# Designing an antibody Fv against a DUF1428 protein

The target is a bacterial DUF1428 domain-containing protein: MSYIDGFVIAVPTANRQKFIEHAKAGDGVFMDLGATRVVECWGDDVKDGKVTDFRRAVQAMDDETVAFSWIEWPDRATRDAAYAIMAEWMNNPEKADPRMNPETNPMPFDGKRLIFGGFAPLVDLGGGVQDKEA

The starting Fv, numbered sequentially along each chain: VH: EVQLVESGGGLVQPGGSLRLSCAASGFTFSDYYMNWVRQAPGKGLEWVGQIGVEKFGYTTHYAESVKGRFTISRDDSKNSLYLQMNSLKTEDTAVYYCARGQYPGDNALKYWGQGTTVTVSS VL: DIVMTQTPLSLSVTPGQPASISCKSSQSLVKFILLVYFNWVLQKPGQSPQRLIYELRRRDSGVPDRFSGSGSGTDFTLKISRVEAEDVGVYYCMQDYDLPTFGQGTKLEIK

Structure prediction before any mutation:
Amino acid sequence: MSYIDGFVIAVPTANRQKFIEHAKAGDGVFMDLGATRVVECWGDDVKDGKVTDFRRAVQAMDDETVAFSWIEWPDRATRDAAYAIMAEWMNNPEKADPRMNPETNPMPFDGKRLIFGGFAPLVDLGGGVQDKEA
Amino acid sequence: EVQLVESGGGLVQPGGSLRLSCAASGFTFSDYYMNWVRQAPGKGLEWVGQIGVEKFGYTTHYAESVKGRFTISRDDSKNSLYLQMNSLKTEDTAVYYCARGQYPGDNALKYWGQGTTVTVSS
Amino acid sequence: DIVMTQTPLSLSVTPGQPASISCKSSQSLVKFILLVYFNWVLQKPGQSPQRLIYELRRRDSGVPDRFSGSGSGTDFTLKISRVEAEDVGVYYCMQDYDLPTFGQGTKLEIK
């Protein structure tokens, strides 16, 4: 059963290129640790709401753009194992992949407003392939 | 330059009231959550409370030690933060600082005022 | 509330020697992977507090590189590789995972 990590991020609009460079490096680590896909999306047609919306969710200021991102994992176990490896890097920074070291690859956005969570797919309608093999 | 200047401290009797002010300059005050932190004589730092911004309803939070007695407010047109202190106790004697994080909703307090002294004594 | 516990509460150091201050939190301060909501604050004699280190190991502007932060999700250390006279004061750990709370403080003095 696939598993998804979702992210909503307020990124200074001027830092778009820095965000791309940061994400390419960090997302490579997720792929090396077993993720099947990582997508980073830059806000294009993000709607304003009176009660809530993407910008409100991350307290995005007028000079910031909302990024919407996700990681696809083959299963929860692969995802949890990857995070356990990265947690060990916090205790042993000398072992950390430099792409995940905040001193060598700092976030070009405010990490405190980042929203993150794990999600189990309930509906997954794919590209026409029928699941007839069992 | 970010500047925060507290005022309104003084001597007050137990059970009394006092209102502190913090004048902000050098940044867009209305964008930032603002905090009060206090320090009793010879003691450590104690967070007192926080107020958010208009966009998110000016939400307030308080330490348990002051909840129900202290009220935080702000006036964005005057770049000012306030602390209304009621039912004061001798343990409220402290230097009171206003403080702000680096980012709008940031709780990692980076900028601090010089403080204003409140003495609660009979 | 997240409780922050510092040790030692007082530290006397010969100039030029290293110093180390420990802090423990009552819960993990990690929100995402290496994003740690932990800070060190210094209050020099007669001055307001000033932030030294944020996000566990990032030095604020103007903070000398002899200051370094390290830790796990619950156990944190501030190290000063060579203590200088200007380093005297009280050092507080502080979490910003939730509403801020501080450790008790560690007074650093020069022998």

All complexes here are computer models, and the binding outcomes drawn from them are predicted rather than measured.

## The aromatic patch and target Lys112

What happens on changing light-chain Phe32 to Tyr and Tyr37 to Phe? Phe32 rests against target Phe7 and Phe116, and Tyr37 against target Lys112. Predicted binding stays about level, so the starting design remains the parent, the best design so far. The new rings keep those contacts and add target Phe30 and Gly111, respectively, suggesting that the hydroxyls matter little.

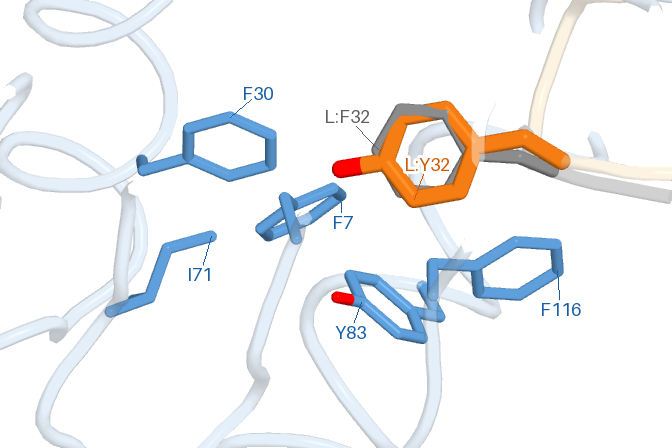
Light-chain Phe32 to Tyr near target Phe7, Phe30 and Phe116, with the old side chain gray, the new one orange and the target blue. Here and below, any dashes link polar atoms that lie close in one sampled model; the discussion ignores those that don't recur across predictions.

Does changing heavy-chain Asp106 to Glu matter? Asp106 forms a salt bridge with target Lys112. Little effect is expected, and Asp stays. Glu keeps the bridge and also lies against the lysine, so either acid apparently reaches its partner.

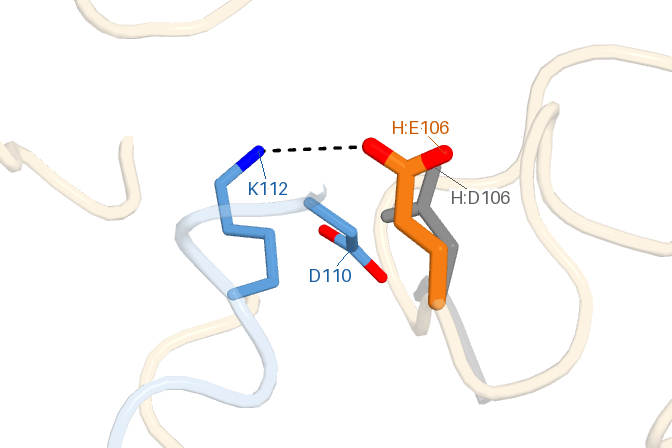
Heavy-chain Asp106 to Glu beside target Asp110 and Lys112.

## CDR-H3 and the loop around target Met61

What about heavy-chain Pro104 to Arg? The proline touches target Met61. This change is predicted to improve binding and enters the parent. Arg still meets Met61 and adds a salt bridge to target Asp63. Longer reach or a freer backbone could explain the gain as readily as charge.

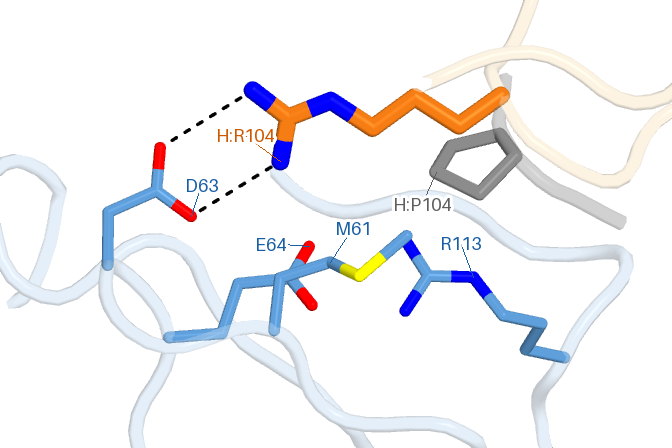
Heavy-chain Pro104 to Arg near target Met61, Asp63 and Glu64.

How does heavy-chain Arg104 to Phe fare? The arginine engages target Met61 and Asp63. The prediction hardly moves, and Arg is retained. Phe preserves the Met61 contact without the salt bridge, which suggests that a large side chain can serve here without being charged.

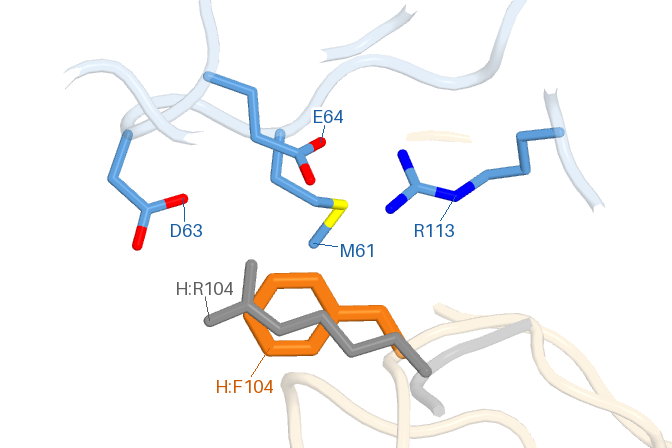
Heavy-chain Arg104 to Phe near target Met61, Asp63 and Arg113.

## CDR-L2 and the heavy-chain loops

What follows from changing light-chain Arg57 to Trp? Arg57 hydrogen-bonds to the backbone of target Met90 and touches target Pro93. Binding is expected to be similar, so the parent stands. Trp contacts target Pro102 instead, while light-chain Val30 loses Met90. One set of contacts seems to substitute for another.

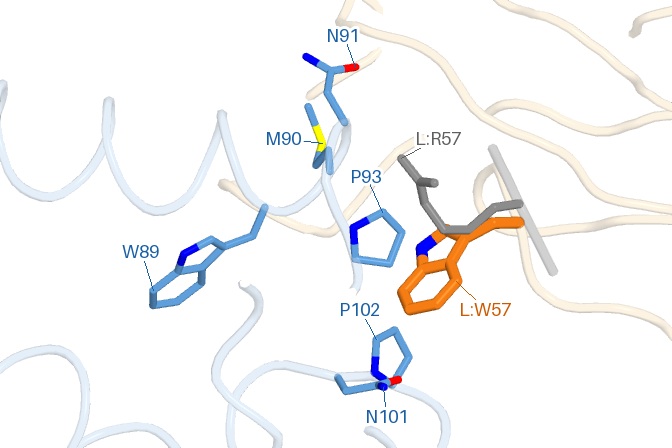
Light-chain Arg57 to Trp near target Met90, Pro93 and Pro102.

What if heavy-chain Phe56 to Ser is paired with light-chain Glu55 to Trp? Phe56 lies against target Gln59, while Glu55 only grazes target Lys112. Together they are expected to hurt, and both are dropped. Ser scarcely reaches Gln59, and Trp meets target Met107. Although contacts form elsewhere, heavy-chain Lys55 loses its hydrogen bond to the backbone of target Ala60, and light-chain Asp96 its salt bridge to Lys112. These polar losses may outweigh the gains, but neither change can be singled out.

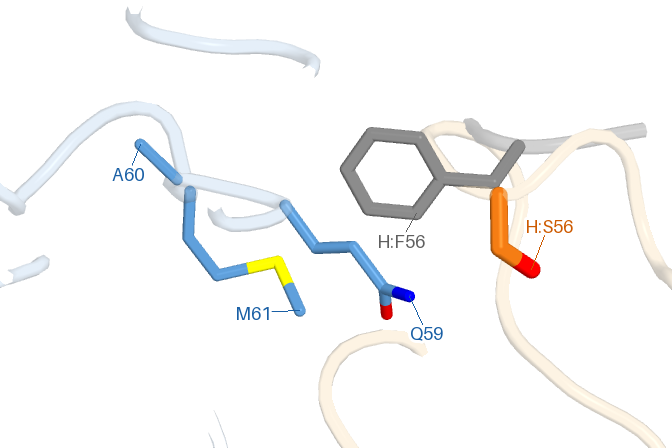
Heavy-chain Phe56 to Ser beside target Gln59, Ala60 and Met61.

How does the interface respond to heavy-chain Gly105 to Phe? The glycine just brushes target Asp110. The change is expected to help and is carried forward. The ring lies against target Gln59, Met61 and Arg113, probably covering surface that glycine leaves bare. Heavy-chain Lys55 also gains contact with Met61, and heavy-chain Arg104 pairs with target Glu64, though it now sits near the like-charged Arg113.

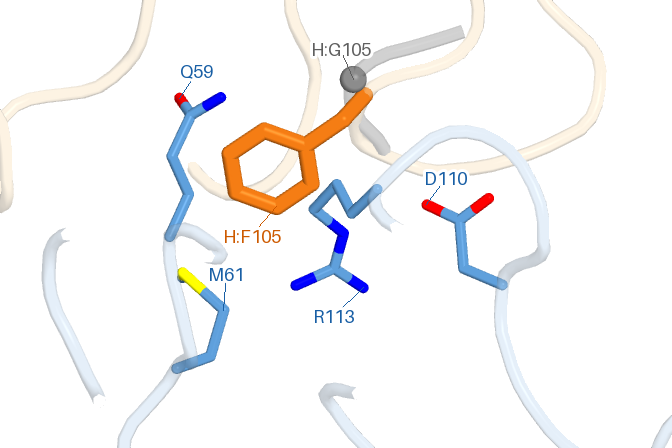
Heavy-chain Gly105 to Phe among target Gln59, Met61, Asp110 and Arg113.

## CDR-L1 and CDR-H2

What does light-chain Tyr37 to Lys do? Tyr37 hydrogen-bonds to the backbone of target Gly111 and leans on target Lys112. No clear difference is predicted, and Tyr stays. Lys makes no lasting target contact, but heavy-chain Asn107 now touches Lys112, perhaps compensating.

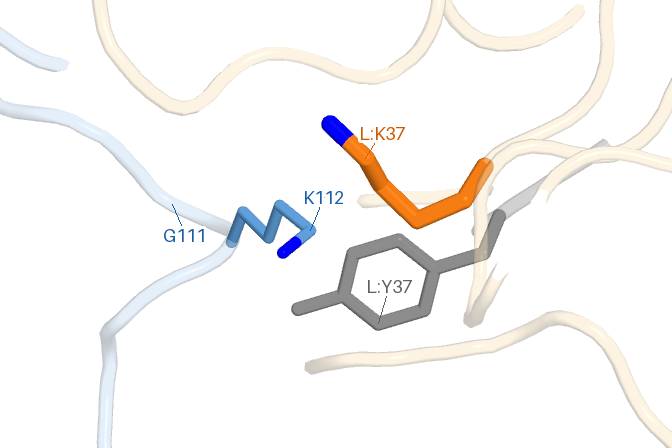
Light-chain Tyr37 to Lys near target Gly111 and Lys112.

What comes of combining heavy-chain Phe56 to Ser with light-chain Leu34 to Met? Phe56 contacts target Gln59, and Leu34 target Met100. This round leaves predicted binding much the same, and neither change is kept. Ser again makes little contact, while Met reaches target Trp89, Met90, Ala96 and Met100. Broader nonpolar packing may offset the missing ring, or both changes may be nearly neutral.

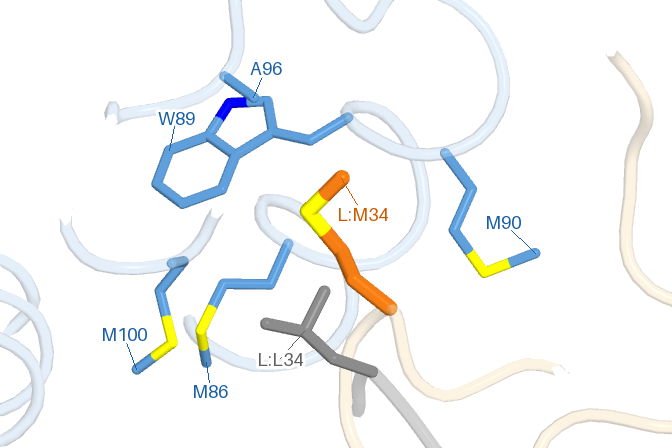
Light-chain Leu34 to Met among target Trp89, Met90, Ala96 and Met100.

And light-chain Lys31 to Tyr with Tyr37 to Phe? Lys31 hydrogen-bonds to the target backbone at Leu114, and Tyr37 does so at Gly111 while touching target Lys112. Improved binding is predicted, making this the new parent. Tyr31 keeps the backbone bond and settles against target Leu114 and Phe116. Phe37 gives up its hydrogen bond but stays on Lys112. A ring at 31 plausibly suits its nonpolar neighbors better than lysine does, although the credit belongs to the pair.

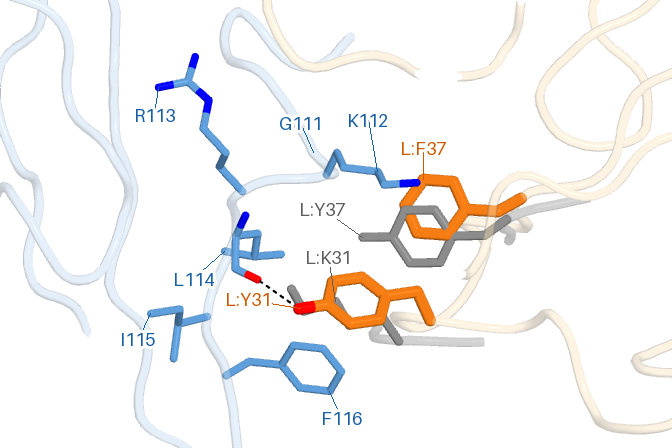
Light-chain Lys31 to Tyr and Tyr37 to Phe along target Gly111 through Phe116.

What is the effect of heavy-chain Glu54 to Lys plus Lys55 to His? Glu54 has no stable target partner. Lys55 bonds to the backbone of target Ala60 and pairs with target Asp62, close to target Arg55. The combination is predicted to impair binding and is discarded. His keeps the backbone bond and touches target Met61, but lacks the salt bridge. Heavy-chain Tyr33 and Phe105 lose target Gln59, and heavy-chain Arg104 loses Met61. The missing charge pair and looser surroundings are likely causes, though the two changes cannot be separated.

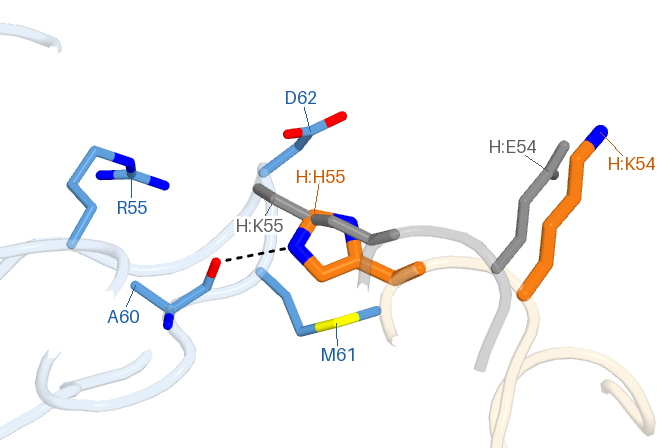
Heavy-chain Glu54 to Lys and Lys55 to His near target Arg55, Ala60, Met61 and Asp62.

## The light chain and target Tyr83 to Pro93

How does light-chain Ile33 to Pro turn out? Ile33 sits against target Phe30, Tyr83 and Met86. Proline is expected to help, and it joins the parent. It holds Tyr83 and Met86, while light-chain Phe32 takes over Phe30. Light-chain Tyr31 gains a hydrogen bond to the backbone of target Phe116, although light-chain Leu35 loses target Met107. Proline restricts the backbone and may hold the loop in a shape that positions its neighbors better.

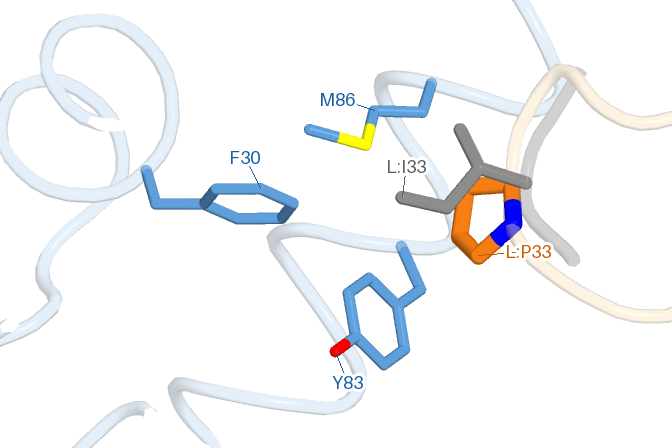
Light-chain Ile33 to Pro beside target Phe30, Tyr83 and Met86.

What happens with light-chain Pro33 to Glu? The proline rests on target Tyr83 and Met86. Here the prediction is for impaired binding, so Pro remains. Glu touches only Tyr83, and light-chain Leu34 loses target Trp89 and Met90, though light-chain Leu35 regains target Met107. A flexible, charged side chain probably fits this largely nonpolar surface poorly.

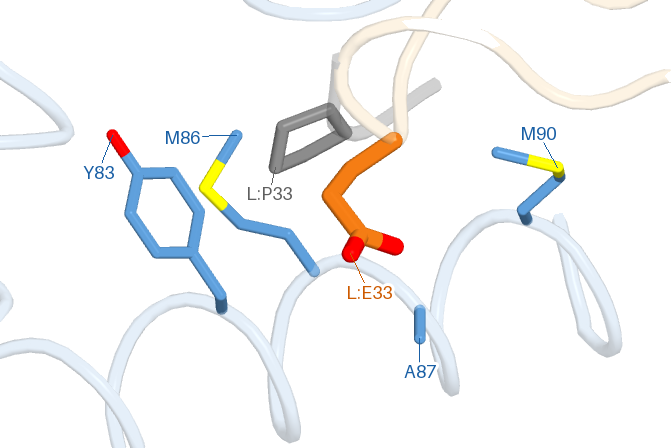
Light-chain Pro33 to Glu near target Tyr83, Met86 and Met90.

Does light-chain Arg57 to Met make a difference? Arg57 still bonds to the backbone of target Met90 and contacts target Pro93. The change is expected to be roughly neutral and is not adopted. Met lies against target Met90, Pro93 and Pro102. Contacts come and go elsewhere, with light-chain Arg58 losing its salt bridge to target Glu103. Added packing may balance the lost polar bonds.

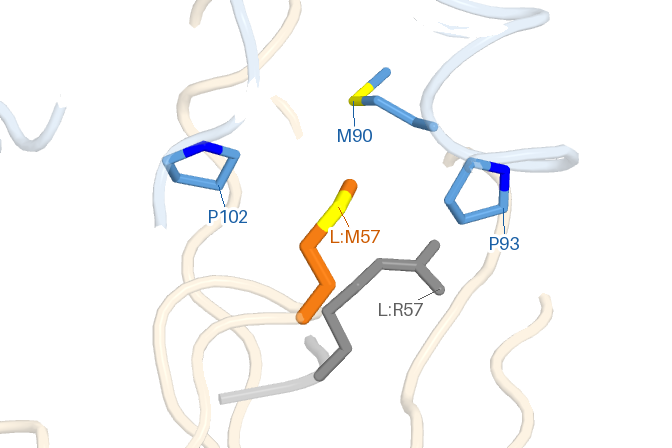
Light-chain Arg57 to Met beside target Met90, Pro93 and Pro102.

## The whole interface

The best design carries heavy-chain Pro104 to Arg and Gly105 to Phe, with light-chain Lys31 to Tyr, Ile33 to Pro and Tyr37 to Phe. It is predicted to bind far better than the start, and its interface is modeled with confidence.

Its sequence is: VH: EVQLVESGGGLVQPGGSLRLSCAASGFTFSDYYMNWVRQAPGKGLEWVGQIGVEKFGYTTHYAESVKGRFTISRDDSKNSLYLQMNSLKTEDTAVYYCARGQYRFDNALKYWGQGTTVTVSS VL: DIVMTQTPLSLSVTPGQPASISCKSSQSLVYFPLLVFFNWVLQKPGQSPQRLIYELRRRDSGVPDRFSGSGSGTDFTLKISRVEAEDVGVYYCMQDYDLPTFGQGTKLEIK

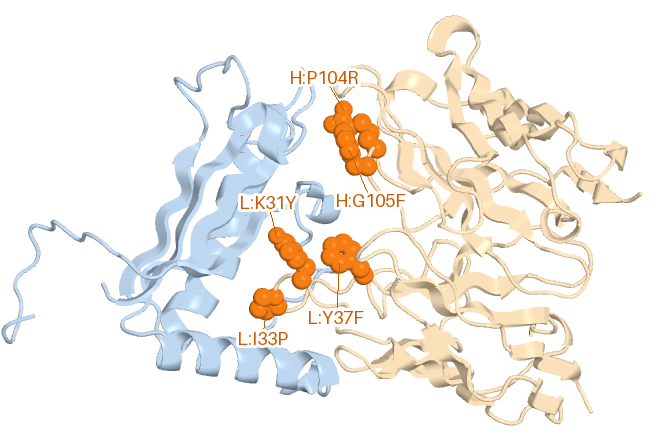
The final complex, with the target pale blue, the binder pale orange and side chains that differ from the start as orange spheres.

The predictions favor a largely nonpolar CDR-L1. That means aromatic rings at light-chain 31 and 32 around target Phe116, proline at 33 against target Tyr83 and Met86, and a hydrophobic side chain at 34 beside target Trp89, Met90 and Met100. Light-chain 37 and 57 appear tolerant of varied chemistry.

On the heavy chain, they favor bulk around target Met61: Arg or Phe at 104 and Phe at 105. Heavy-chain Lys55 supplies a charged partner for target Asp62, and either acid serves at heavy-chain 106.

They argue against Glu at light-chain 33, against heavy-chain Lys54 combined with His55, and against heavy-chain Ser56 combined with light-chain Trp55. Extra contacts alone do not ensure better predicted binding, so check what a change does to its neighbors as well.